# Reading a nanobody interface, one substitution at a time

The target is an outer membrane protein from *Aliarcobacter butzleri*, and the binder is a nanobody. Residues are numbered sequentially along each chain as shown.

Target sequence: MKKTLLKLTTATFLVATMAQAEMVLSVQGTNVEYMNENANGVGISWGFEKTLENKIYSSITFDFDYADIKNQALTGYSGNLKLGYSPLKDLNIYAIGSALTQSYNTTAYGFGYGGGISYNITNSIGLQAEYKTHTMTANSYEYDTSIATAGLKYSF

Starting nanobody, the first incumbent: QVQLVESGGGLVQAGGSLRLSCAASGSDLEIEAMGWYRQAPGKQRDFLAVILDVGLTNYADSVKGRFTISRDNAKNTAYLQMNSLKVEDTAVYYCAAYLVDVSNDRYWGQGTQVTVSS

The two are predicted to dock like this:
């Protein structure tokens, strides 16, 4: 009976969290480290976020990043899970788990982690900054890549 | 098929330098990347450096600042310049080549011995 009640409480918590999530859209400036080079770029992010009354912050986002290295496009698509805490009103601090597909000459895939901070200026507009690092496997070789982002977040 | 031949290994005193070469040969060579690895006795083969056909490079932390990878695409040859050598750099050094295809093939050379004496 205890395990059944715990499972129901956990399931109710997850459903309530997802049902109350706000949609978010971000536009970002980026710096990507790829193969010992750094490049500035741009990115967009779309997803959902929620801060519970107990100040647990969670989010799921899908990001697209573009930068130019040696006159060739470096692109990335990532899926991100964010979990953290809101220590002050409108402030969120979180860890990020991430899966990335990155393309330059060949397409690589990988997993990574990072952290971020966001601050809501208004009910609809906020600032966010993040850093992620991924271990990647290309068809032919392995490498690490890192991305720093900063930008505006819009909540609906 | 690709054949890789390493050269330039040998005995060198600590603090010294060596330059390794890896020449790739074969039919229909389209080499996306070339890399260097090393294996000390009783240890796993460790990544050192990789270079793409466009000249971008990546290095293991243990050799960053001391080793430099380069390549000559016309000769299908990669080079590893090793400076400030330490006794712990003693190992068999292997070249790898990564071809442009869907099979994820990685080809290895026979290895060249590098011995650093104190």
């Amino acid at each position: 009976m205890k395990k059944t009640l715990l499972k129901l409480t956990t399931a109710t918590f997850l459903v309530a969290t997802m049902a109350q999530a706000e949609m978010v859209l971000s536009v970002q400036g980026t710096n990507v480290e790829y193969m010992n080079e750094n490049a500035n770029g741009v990115g967009i992010s779309w997803g959902f976020e929620k801060t519970l009354e107990n100040k647990i912050y969670s989010s799921i986002t899908f990001d697209f990043d573009y930068a130019d290295i040696k006159n060739q496009a470096l692109t990335g698509y990532s899926g991100n899970l964010k979990l953290g805490y809101s220590p002050l009103k409108d402030l969120n601090i979180y860890a990020i788990g991430s899966a990335l597909t990155q393309s330059y000459n060949t397409t690589a895939y990988g997993f990574g982690y990072g952290g971020g901070i966001s601050y809501n200026i208004t009910n609809s507009i906020g600032l966010q900054a993040e850093y992620k690092t991924h271990t990647m496997t290309a068809n032919s070789y392995e490498y690490d890549t890192s991305i720093a982002t900063a930008g505006l977040k819009y909540s609906f | 098929q690709v054949q890789l031949v390493e050269s330039g290994g040998g005995l060198v005193q600590a603090g010294g330098s060596l330059r390794l070469s890896c020449a790739a040969s074969g039919s229909d060579l389209e080499i996306e990347a070339m890399g260097w690895y090393r294996q000390a006795p009783g240890k796993q083969r460790d990544f050192l450096a990789v270079i793409l056909d466009v000249g971008l490079t990546n290095y293991a932390d243990s050799v960053k600042g001391r080793f430099t990878i380069s390549r000559d695409n016309a000769k299908n040859t990669a080079y590893l310049q090793m400076n400030s050598l330490k006794v712990e750099d003693t190992a068999v050094y292997y070249c790898a080549a990564y071809l442009v295809d869907v099979s994820n093939d990685r080809y290895w050379g026979q290895g060249t011995q590098v011995t650093v004496s104190s």

Every structure and every binding outcome below is computed; none has been measured.

## 1. L56N/N58L

Judge the L56N/N58L design: does predicted binding to the target drop? Both positions are in CDR2. In the incumbent, the binder's L56 rests on target residues Y34, M35, E37, K70 and Y104, while N58 lies against M35. The design swaps a greasy side chain for a polar one at 56, and does the reverse at 58.

Yes, it is predicted to drop, plainly. The model settles on no reliable placement for the new side chains, so their contacts can't be read. A likely reason is that polar N56 is a poor replacement for a leucine with so much contact. The two substitutions came together, though, so the blame can't be divided.

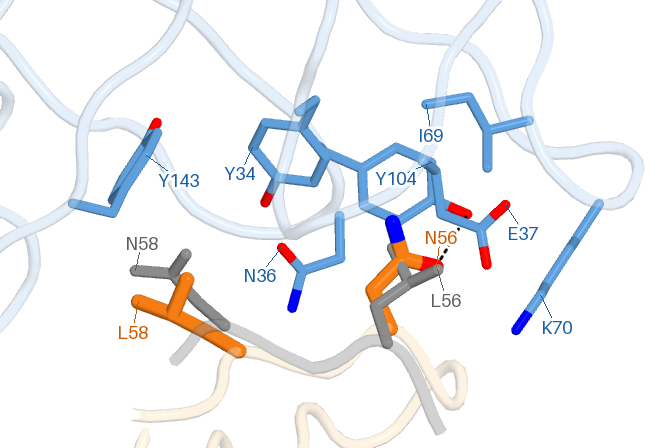
Close-up of L56N/N58L, with the old side chains gray, the new ones orange and target residues Y34, N36, E37, I69, K70, Y104 and Y143 blue. The close-ups each come from a single predicted structure, whose polar contacts are dashed; the text counts only contacts that most of the models share.

## 2. L52F/D53R

Could L52F/D53R boost the avidity of the binder for the target? L52, in CDR2, lies against the target's M35 and Y141. Its neighbor D53 only grazes N105. The design puts an aromatic ring at 52 and turns a negative charge positive at 53.

No, it likely reduces binding, by a plain margin in the prediction. Again the new contacts are too uncertain to read. F52 is bulkier than leucine and may fit less well, but R53 changes the charge next door, and this design can't separate the two.

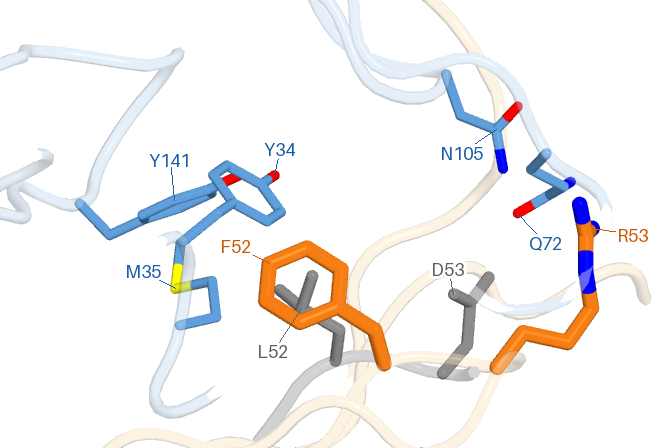
Close-up of L52F/D53R, with target residues Y34, M35, Q72, N105 and Y141.

## 3. L52W

Now take position 52 alone. Does the L52W design lose or gain predicted affinity relative to the incumbent? L52 still touches M35 and Y141 on the target, and tryptophan offers a far larger surface to do the same job.

It loses affinity, the prediction says, and plainly. Nothing else changed, so the loss belongs to this substitution. The modelled position of W52 isn't trustworthy enough to list its contacts. The likely reason is size: a greasy side chain may suit this spot, but not one this big.

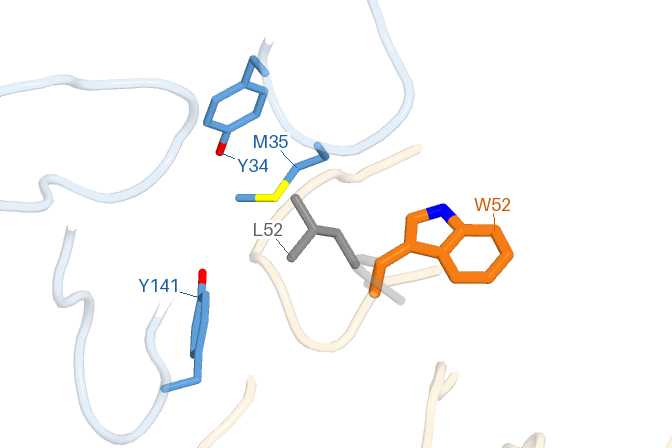
Close-up of L52W, with target residues Y34, M35 and Y141.

## 4. L52Y/D101S

If L52Y/D101S were adopted, would it be worth keeping for binding purposes? The incumbent's L52 has the same two partners, M35 and Y141. D101, in CDR3, has no steady contact with the target. Tyrosine brings a ring plus a hydroxyl to 52, and serine removes a charge at 101.

No, predicted binding declines with it, plainly. The new interface can't be read with confidence. The result sits comfortably with a size limit at 52, although D101S came along and its share is unknown.

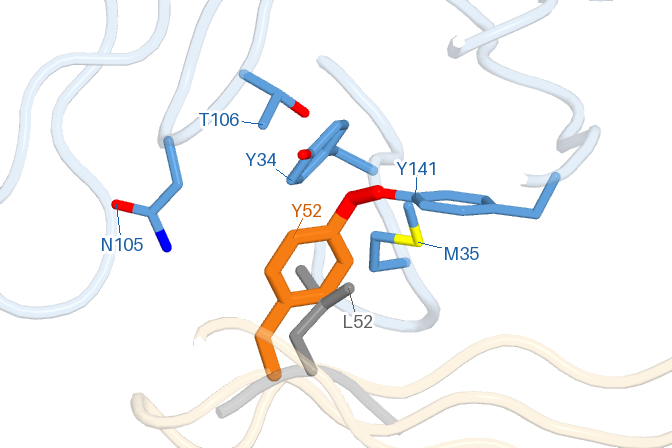
Close-up of L52Y, with target residues Y34, M35, N105, T106 and Y141.

## 5. G55A

In which direction does G55A push predicted binding? G55 is in CDR2, between residues that matter a good deal, yet it makes no steady contact of its own. Alanine adds a single methyl group.

Nowhere; it stays put. A55 makes no steady contact with the target either, which probably explains the flat result. The incumbent keeps its glycine.

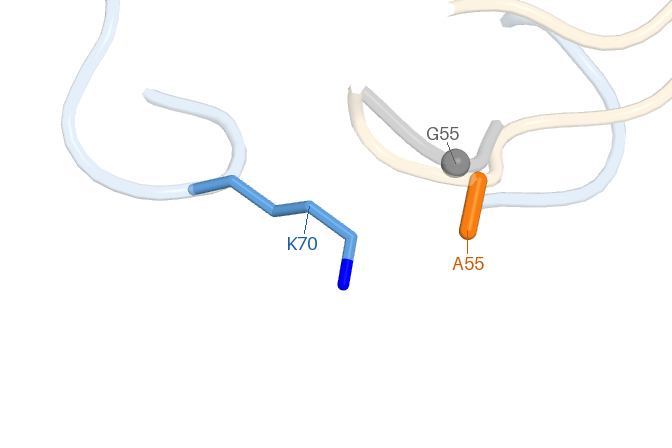
Close-up of G55A, with target residue K70.

## 6. A33M/T57N

Would ordering A33M/T57N give a better binder than the incumbent, as far as prediction can tell? A33, in CDR1, lies against the target's Y141. T57, in CDR2, is joined to N36 by a hydrogen bond between the two backbones.

No, an equivalent binder is expected. M33 still rests on Y141, but L52 and Y98 both lose their contact with that tyrosine, perhaps because the larger methionine takes up room. N57 merely skims M35 and N36, and the backbone bond is gone. Why these losses cost nothing overall, the contacts don't explain. The incumbent stands.

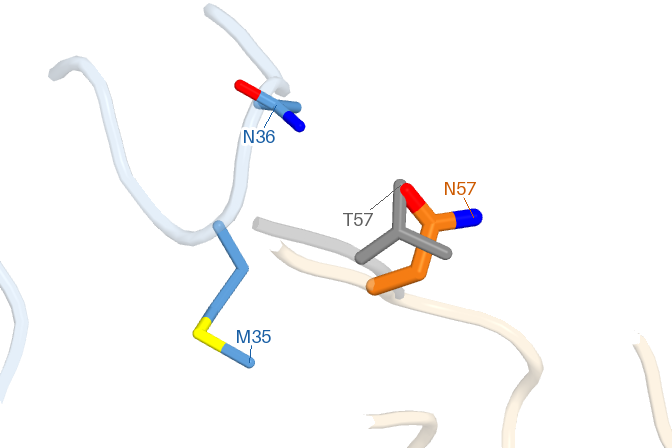
Close-up of T57N, with target residues M35 and N36.

## 7. E32D

Judge the E32D design: does predicted binding drop? E32 is in CDR1 and does little more than brush the target's T106 and Y141. Aspartate keeps the negative charge on a side chain one carbon shorter.

No, it climbs, and plainly. D32 now hydrogen-bonds to N105 and lies against it. Since the charge is unchanged and this is the only substitution, the shorter reach is the likely reason. E32D is carried forward, and the design becomes the incumbent.

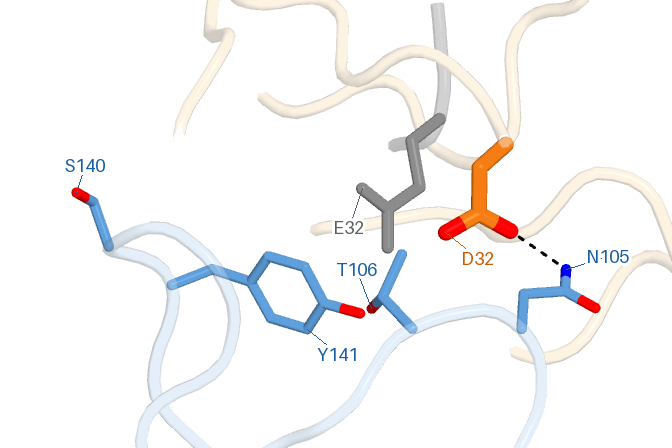
Close-up of E32D, with target residues N105, T106, S140 and Y141.

## 8. L52P

Could L52P boost the avidity of the new incumbent for the target? Here L52 touches Y34, M35 and Y104. Proline is smaller than leucine, and its ring ties the side chain back to the backbone.

No, it likely reduces binding, and the predicted fall is large. No dependable contacts can be read for P52. Proline's rigidity and its smaller greasy surface are both plausible reasons. L52 stays.

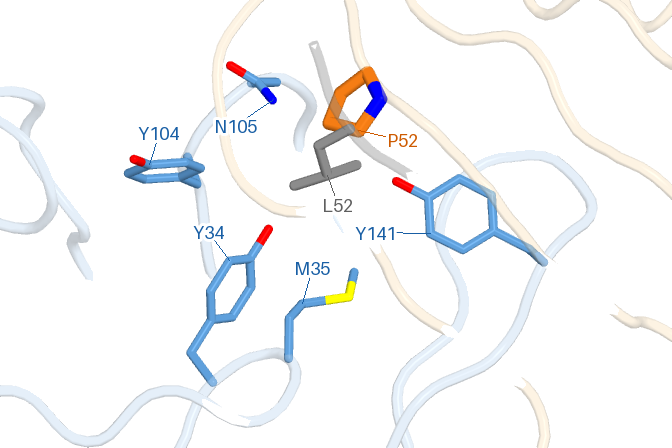
Close-up of L52P, with target residues Y34, M35, Y104, N105 and Y141.

## 9. L56P

What about proline four residues along: does L56P lose or gain predicted affinity relative to the incumbent? L56 spreads across Y34, M35, E37, K70 and Y104 on the target, a wide footprint for one side chain.

It loses affinity in the prediction, plainly. The model is unsure where P56 goes. This time position 56 is tested alone, so the loss is its own, and the likely reason is that compact proline can't cover what leucine covers.

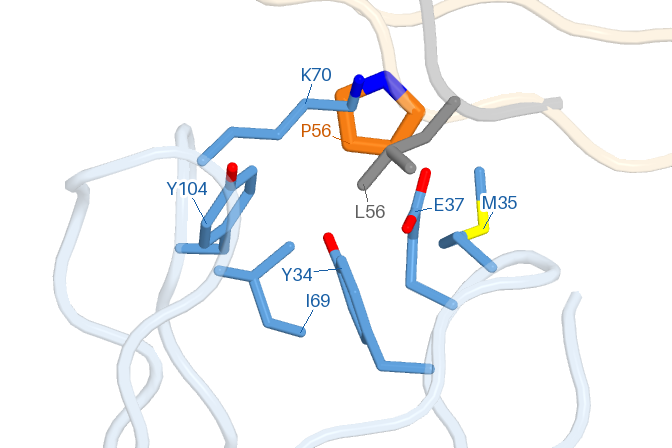
Close-up of L56P, with target residues Y34, M35, E37, I69, K70 and Y104.

## 10. T57W/V102R

If T57W/V102R were adopted, would it be worth keeping for binding purposes? T57's backbone hydrogen-bonds to the target's N36. V102, in CDR3, just grazes N139. One substitution adds a large aromatic ring, the other a positive charge.

Yes, predicted binding improves with it, plainly. W57 keeps the backbone bond and now also lies against N36, a gain its larger surface probably allows. R102 has no steady contact. There are losses too: L52 leaves M35, D53 gives up a hydrogen bond to N105, and L56 leaves K70. The credit can't be split, so both substitutions go forward into the new incumbent.

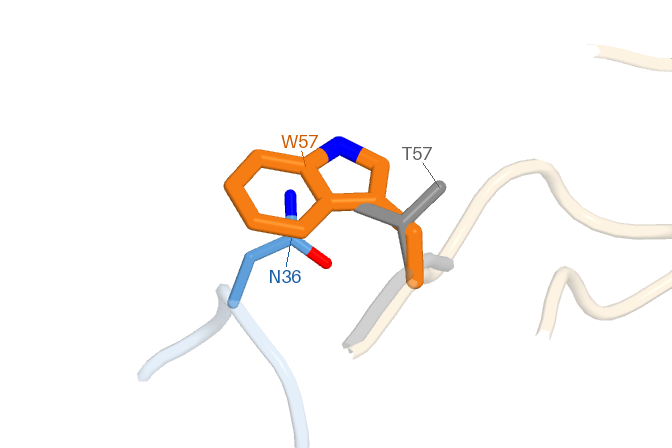
Close-up of T57W, with target residue N36.

## 11. V54D/Y98F

In which direction does V54D/Y98F push predicted binding? V54, in CDR2, lies against the target's K70 and Y104. Y98, in CDR3, lies against Y141. The design places a negative charge near a lysine and strips a hydroxyl from a tyrosine.

Upward, plainly. D54 rests on K70, hydrogen-bonds to it through its backbone, and also bonds to Y104. Opposite charges near K70 may help. F98 keeps Y141. Elsewhere L52 regains M35, D53 regains its bond to N105, and R106 bonds to the backbone of S140, while N58 loses one to the backbone of E142. Neither substitution earns the credit alone, but both are now in the incumbent.

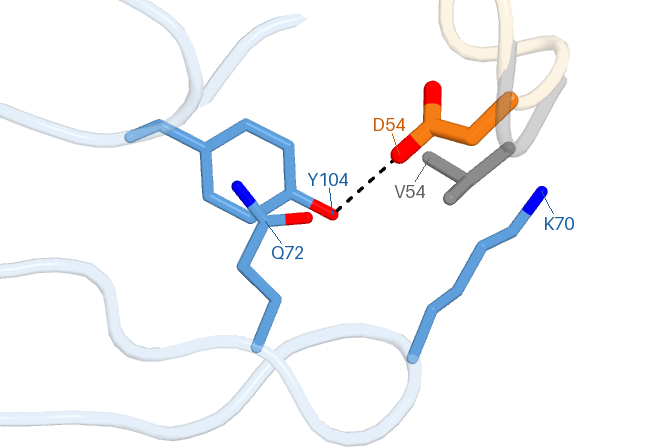
Close-up of V54D, with target residues K70, Q72 and Y104.

## 12. D54T/S103P

Would ordering D54T/S103P give a better binder than the incumbent, by prediction? D54 has the contacts just described with K70 and Y104. S103, in CDR3, lies against T106. The design trades a charge for a neutral hydroxyl at 54, and serine for rigid proline at 103.

No, a worse binder is expected, plainly so. T54 keeps only its contact with Y104, losing K70 and both hydrogen bonds. P103 no more than grazes T106, N139 and S140. The lost bonds are a likely reason, but which substitution starts the trouble isn't settled here. D54 and S103 remain.

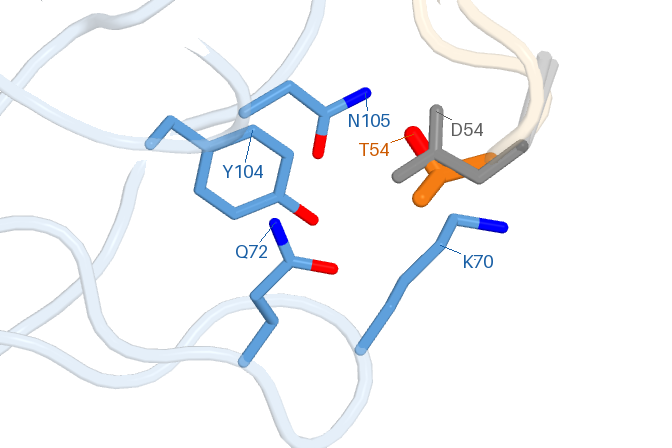
Close-up of D54T, with target residues K70, Q72, Y104 and N105.

## 13. D54T/F98N

The same threonine returns with a different partner. Judge the D54T/F98N design: does predicted binding drop? D54 still engages K70 and Y104, and F98 lies against Y141. Asparagine would replace that ring with a small polar group.

No, it climbs, plainly. T54 now touches both K70 and Y104 and hydrogen-bonds to Y104. N98 leaves Y141, bonds to T106 and lies against S140, a polar side chain among polar neighbors, which may be why it suits. D32 adds a bond to T106, Y37 reaches S140 and F47 reaches Y141; D53 and R106 each lose a bond. The pair is carried forward together, its credit undivided.

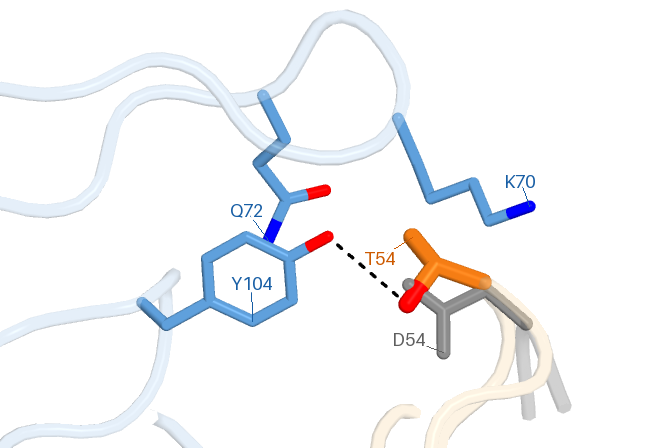
Close-up of D54T, with target residues K70, Q72 and Y104.

## 14. L52P/N98S

Could L52P/N98S boost the avidity of this incumbent for the target? L52 now lies against M35, Y104 and Y141. N98 bonds to T106 and rests on S140. Serine is polar like asparagine, but shorter.

No, it likely reduces binding, with a large predicted fall. The whole binder shifts on the target. P52 keeps only Y141, while S98 moves to N139, touching it and bonding to its backbone. D32 trades N105 for N139. Proline's smaller surface is a likely contributor, given its earlier failure alone, but N98S may share the blame. Neither is kept.

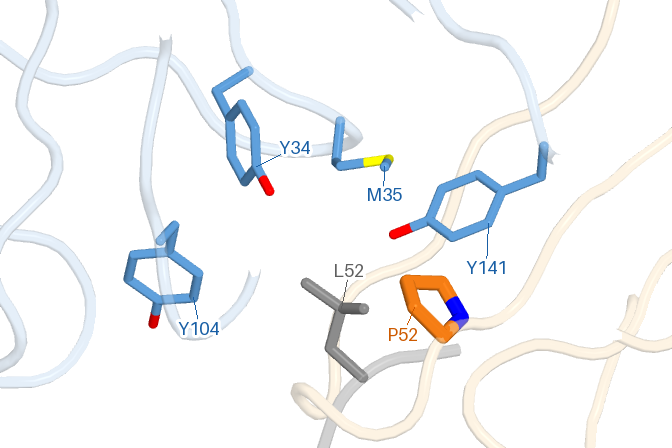
Close-up of L52P, with target residues Y34, M35, Y104 and Y141.

## 15. L56A/S103L

Does the L56A/S103L design lose or gain predicted affinity relative to the incumbent? L56 reaches six target residues: Y34, M35, E37, I69, K70 and Y104. S103 lies against T106. One side chain shrinks and the other grows.

It loses affinity, and the predicted loss is large. A56 holds on to M35 alone, and L103 has no steady contact. Y37, F47 and V50 each lose a contact as well, against one new bond from R106 to S140. The shrunken surface at 56 is the likeliest reason, though S103L can't be cleared.

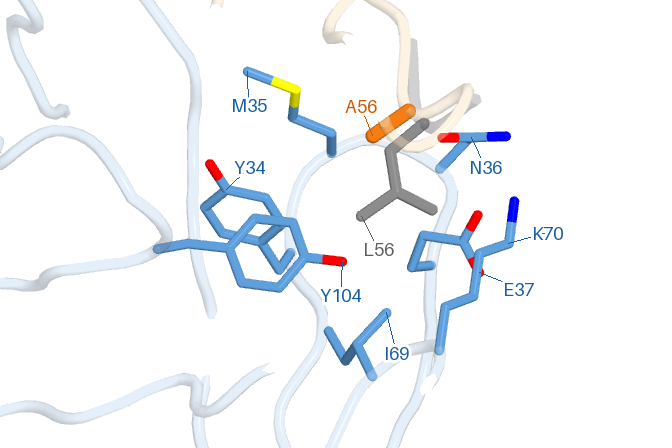
Close-up of L56A, with target residues Y34, M35, N36, E37, I69, K70 and Y104.

## 16. D32R/L52M

If D32R/L52M were adopted, would it be worth keeping for binding purposes? D32 bonds to N105 and T106 and rests on N105. L52 touches M35, Y104 and Y141. The design reverses the charge at 32 and puts a flexible, similarly greasy side chain at 52.

No, predicted binding declines with it, plainly. R32 finds new bonds, to Q72 and to the backbone of Y104, and still touches N105. M52 loses M35, and N98 loses its bond to T106. New bonds evidently don't guarantee a gain; the contacts don't show which substitution costs more.

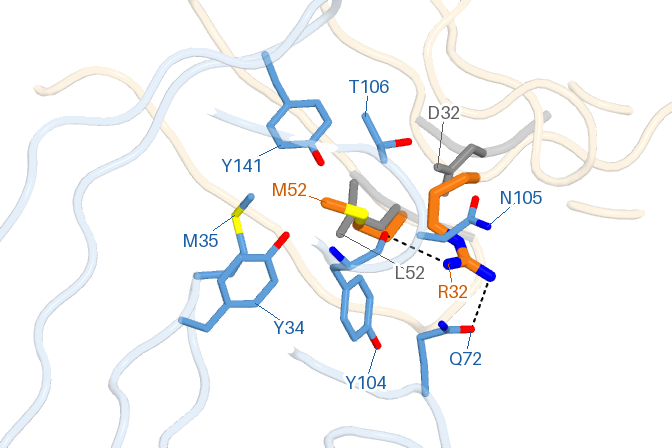
Close-up of D32R/L52M, with target residues Y34, M35, Q72, Y104, N105, T106 and Y141.

## 17. S103L/D105G

In which direction does S103L/D105G push predicted binding? S103 lies against the target's T106, and D105, also in CDR3, just grazes N139. Leucine adds grease; glycine removes a side chain and its charge.

Downward, plainly. L103 leaves T106 and merely brushes N139, while G105 has no steady contact. V100 loses its backbone bond to N105, and N98 swaps its packing against S140 for a hydrogen bond. Greasy leucine may suit these polar surroundings poorly, but D105G is a second suspect. The incumbent is unchanged.

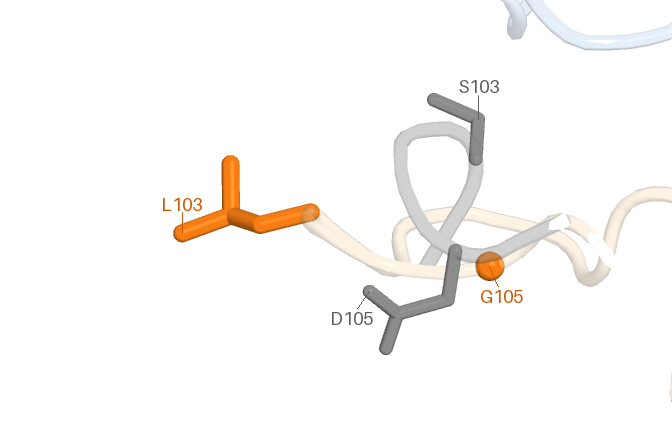
Close-up of S103L/D105G, with the old binder laid onto the new pose and no target residue close enough to be drawn.

## 18. T54V

Would ordering T54V give a better binder than the incumbent, by prediction? T54 lies against K70 and Y104 and hydrogen-bonds to Y104. Valine is nearly the same size but has no hydroxyl.

No, a worse binder is expected, plainly. V54 still touches K70 and Y104, but the bond to Y104 is gone. With size nearly constant and no other substitution, the missing hydroxyl is the likely reason. N98 and S103 each gain a bond, and V100 loses one.

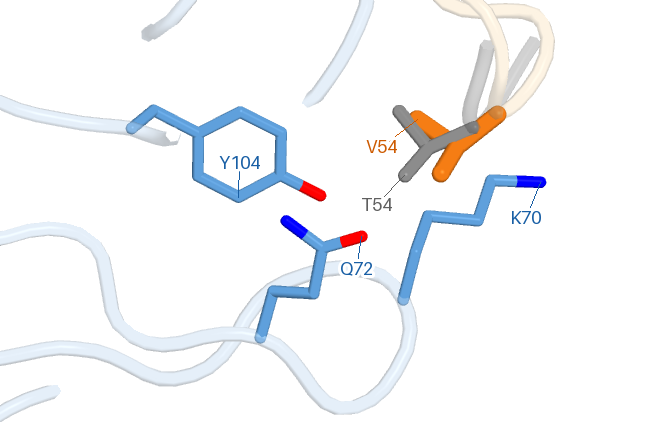
Close-up of T54V, with target residues K70, Q72 and Y104.

## What this target wants from a binder

The best design overall is the incumbent from D54T/F98N. It differs from the start by E32D, V54T, T57W, Y98N and V102R, and is predicted to bind far better.

Final nanobody: QVQLVESGGGLVQAGGSLRLSCAASGSDLEIDAMGWYRQAPGKQRDFLAVILDTGLWNYADSVKGRFTISRDNAKNTAYLQMNSLKVEDTAVYYCAANLVDRSNDRYWGQGTQVTVSS

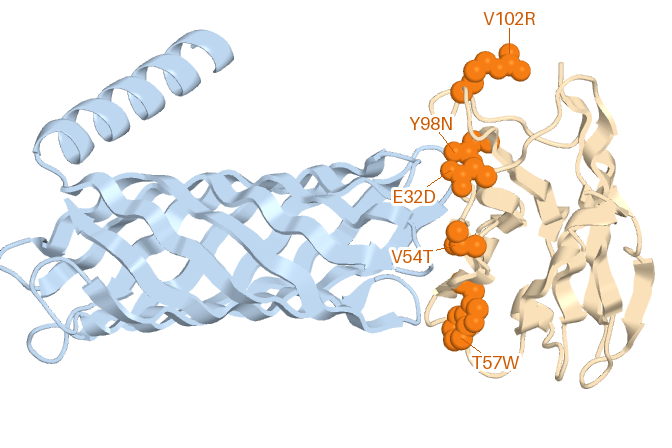
The whole final complex, target pale blue and binder pale orange, with side chains that differ from the start as orange spheres.

The predictions favor a greasy CDR2 core. Keep leucine at 52: tryptophan and proline fail there alone, and phenylalanine, tyrosine and methionine fail in company. Keep leucine at 56, where proline fails alone and asparagine and alanine fail in pairs; its broad contact, from Y34 to Y104, seems hard to replace.

Around that core, they favor polar side chains that fit. At 32, a short acid reaches N105 where a longer one doesn't; arginine is doubtful, having been tried only beside L52M. At 54, threonine beats valine through what is probably its hydroxyl. At 98, asparagine suits T106 and S140, though its gain came with D54T. Serine at 103 is best left alone, since every design that changed it did worse, always with a partner. Tryptophan at 57 looks useful beside N36, but shares its credit with V102R.

Avoid, then, oversized rings at 52, proline at 52 or 56, and a purely greasy side chain at 54.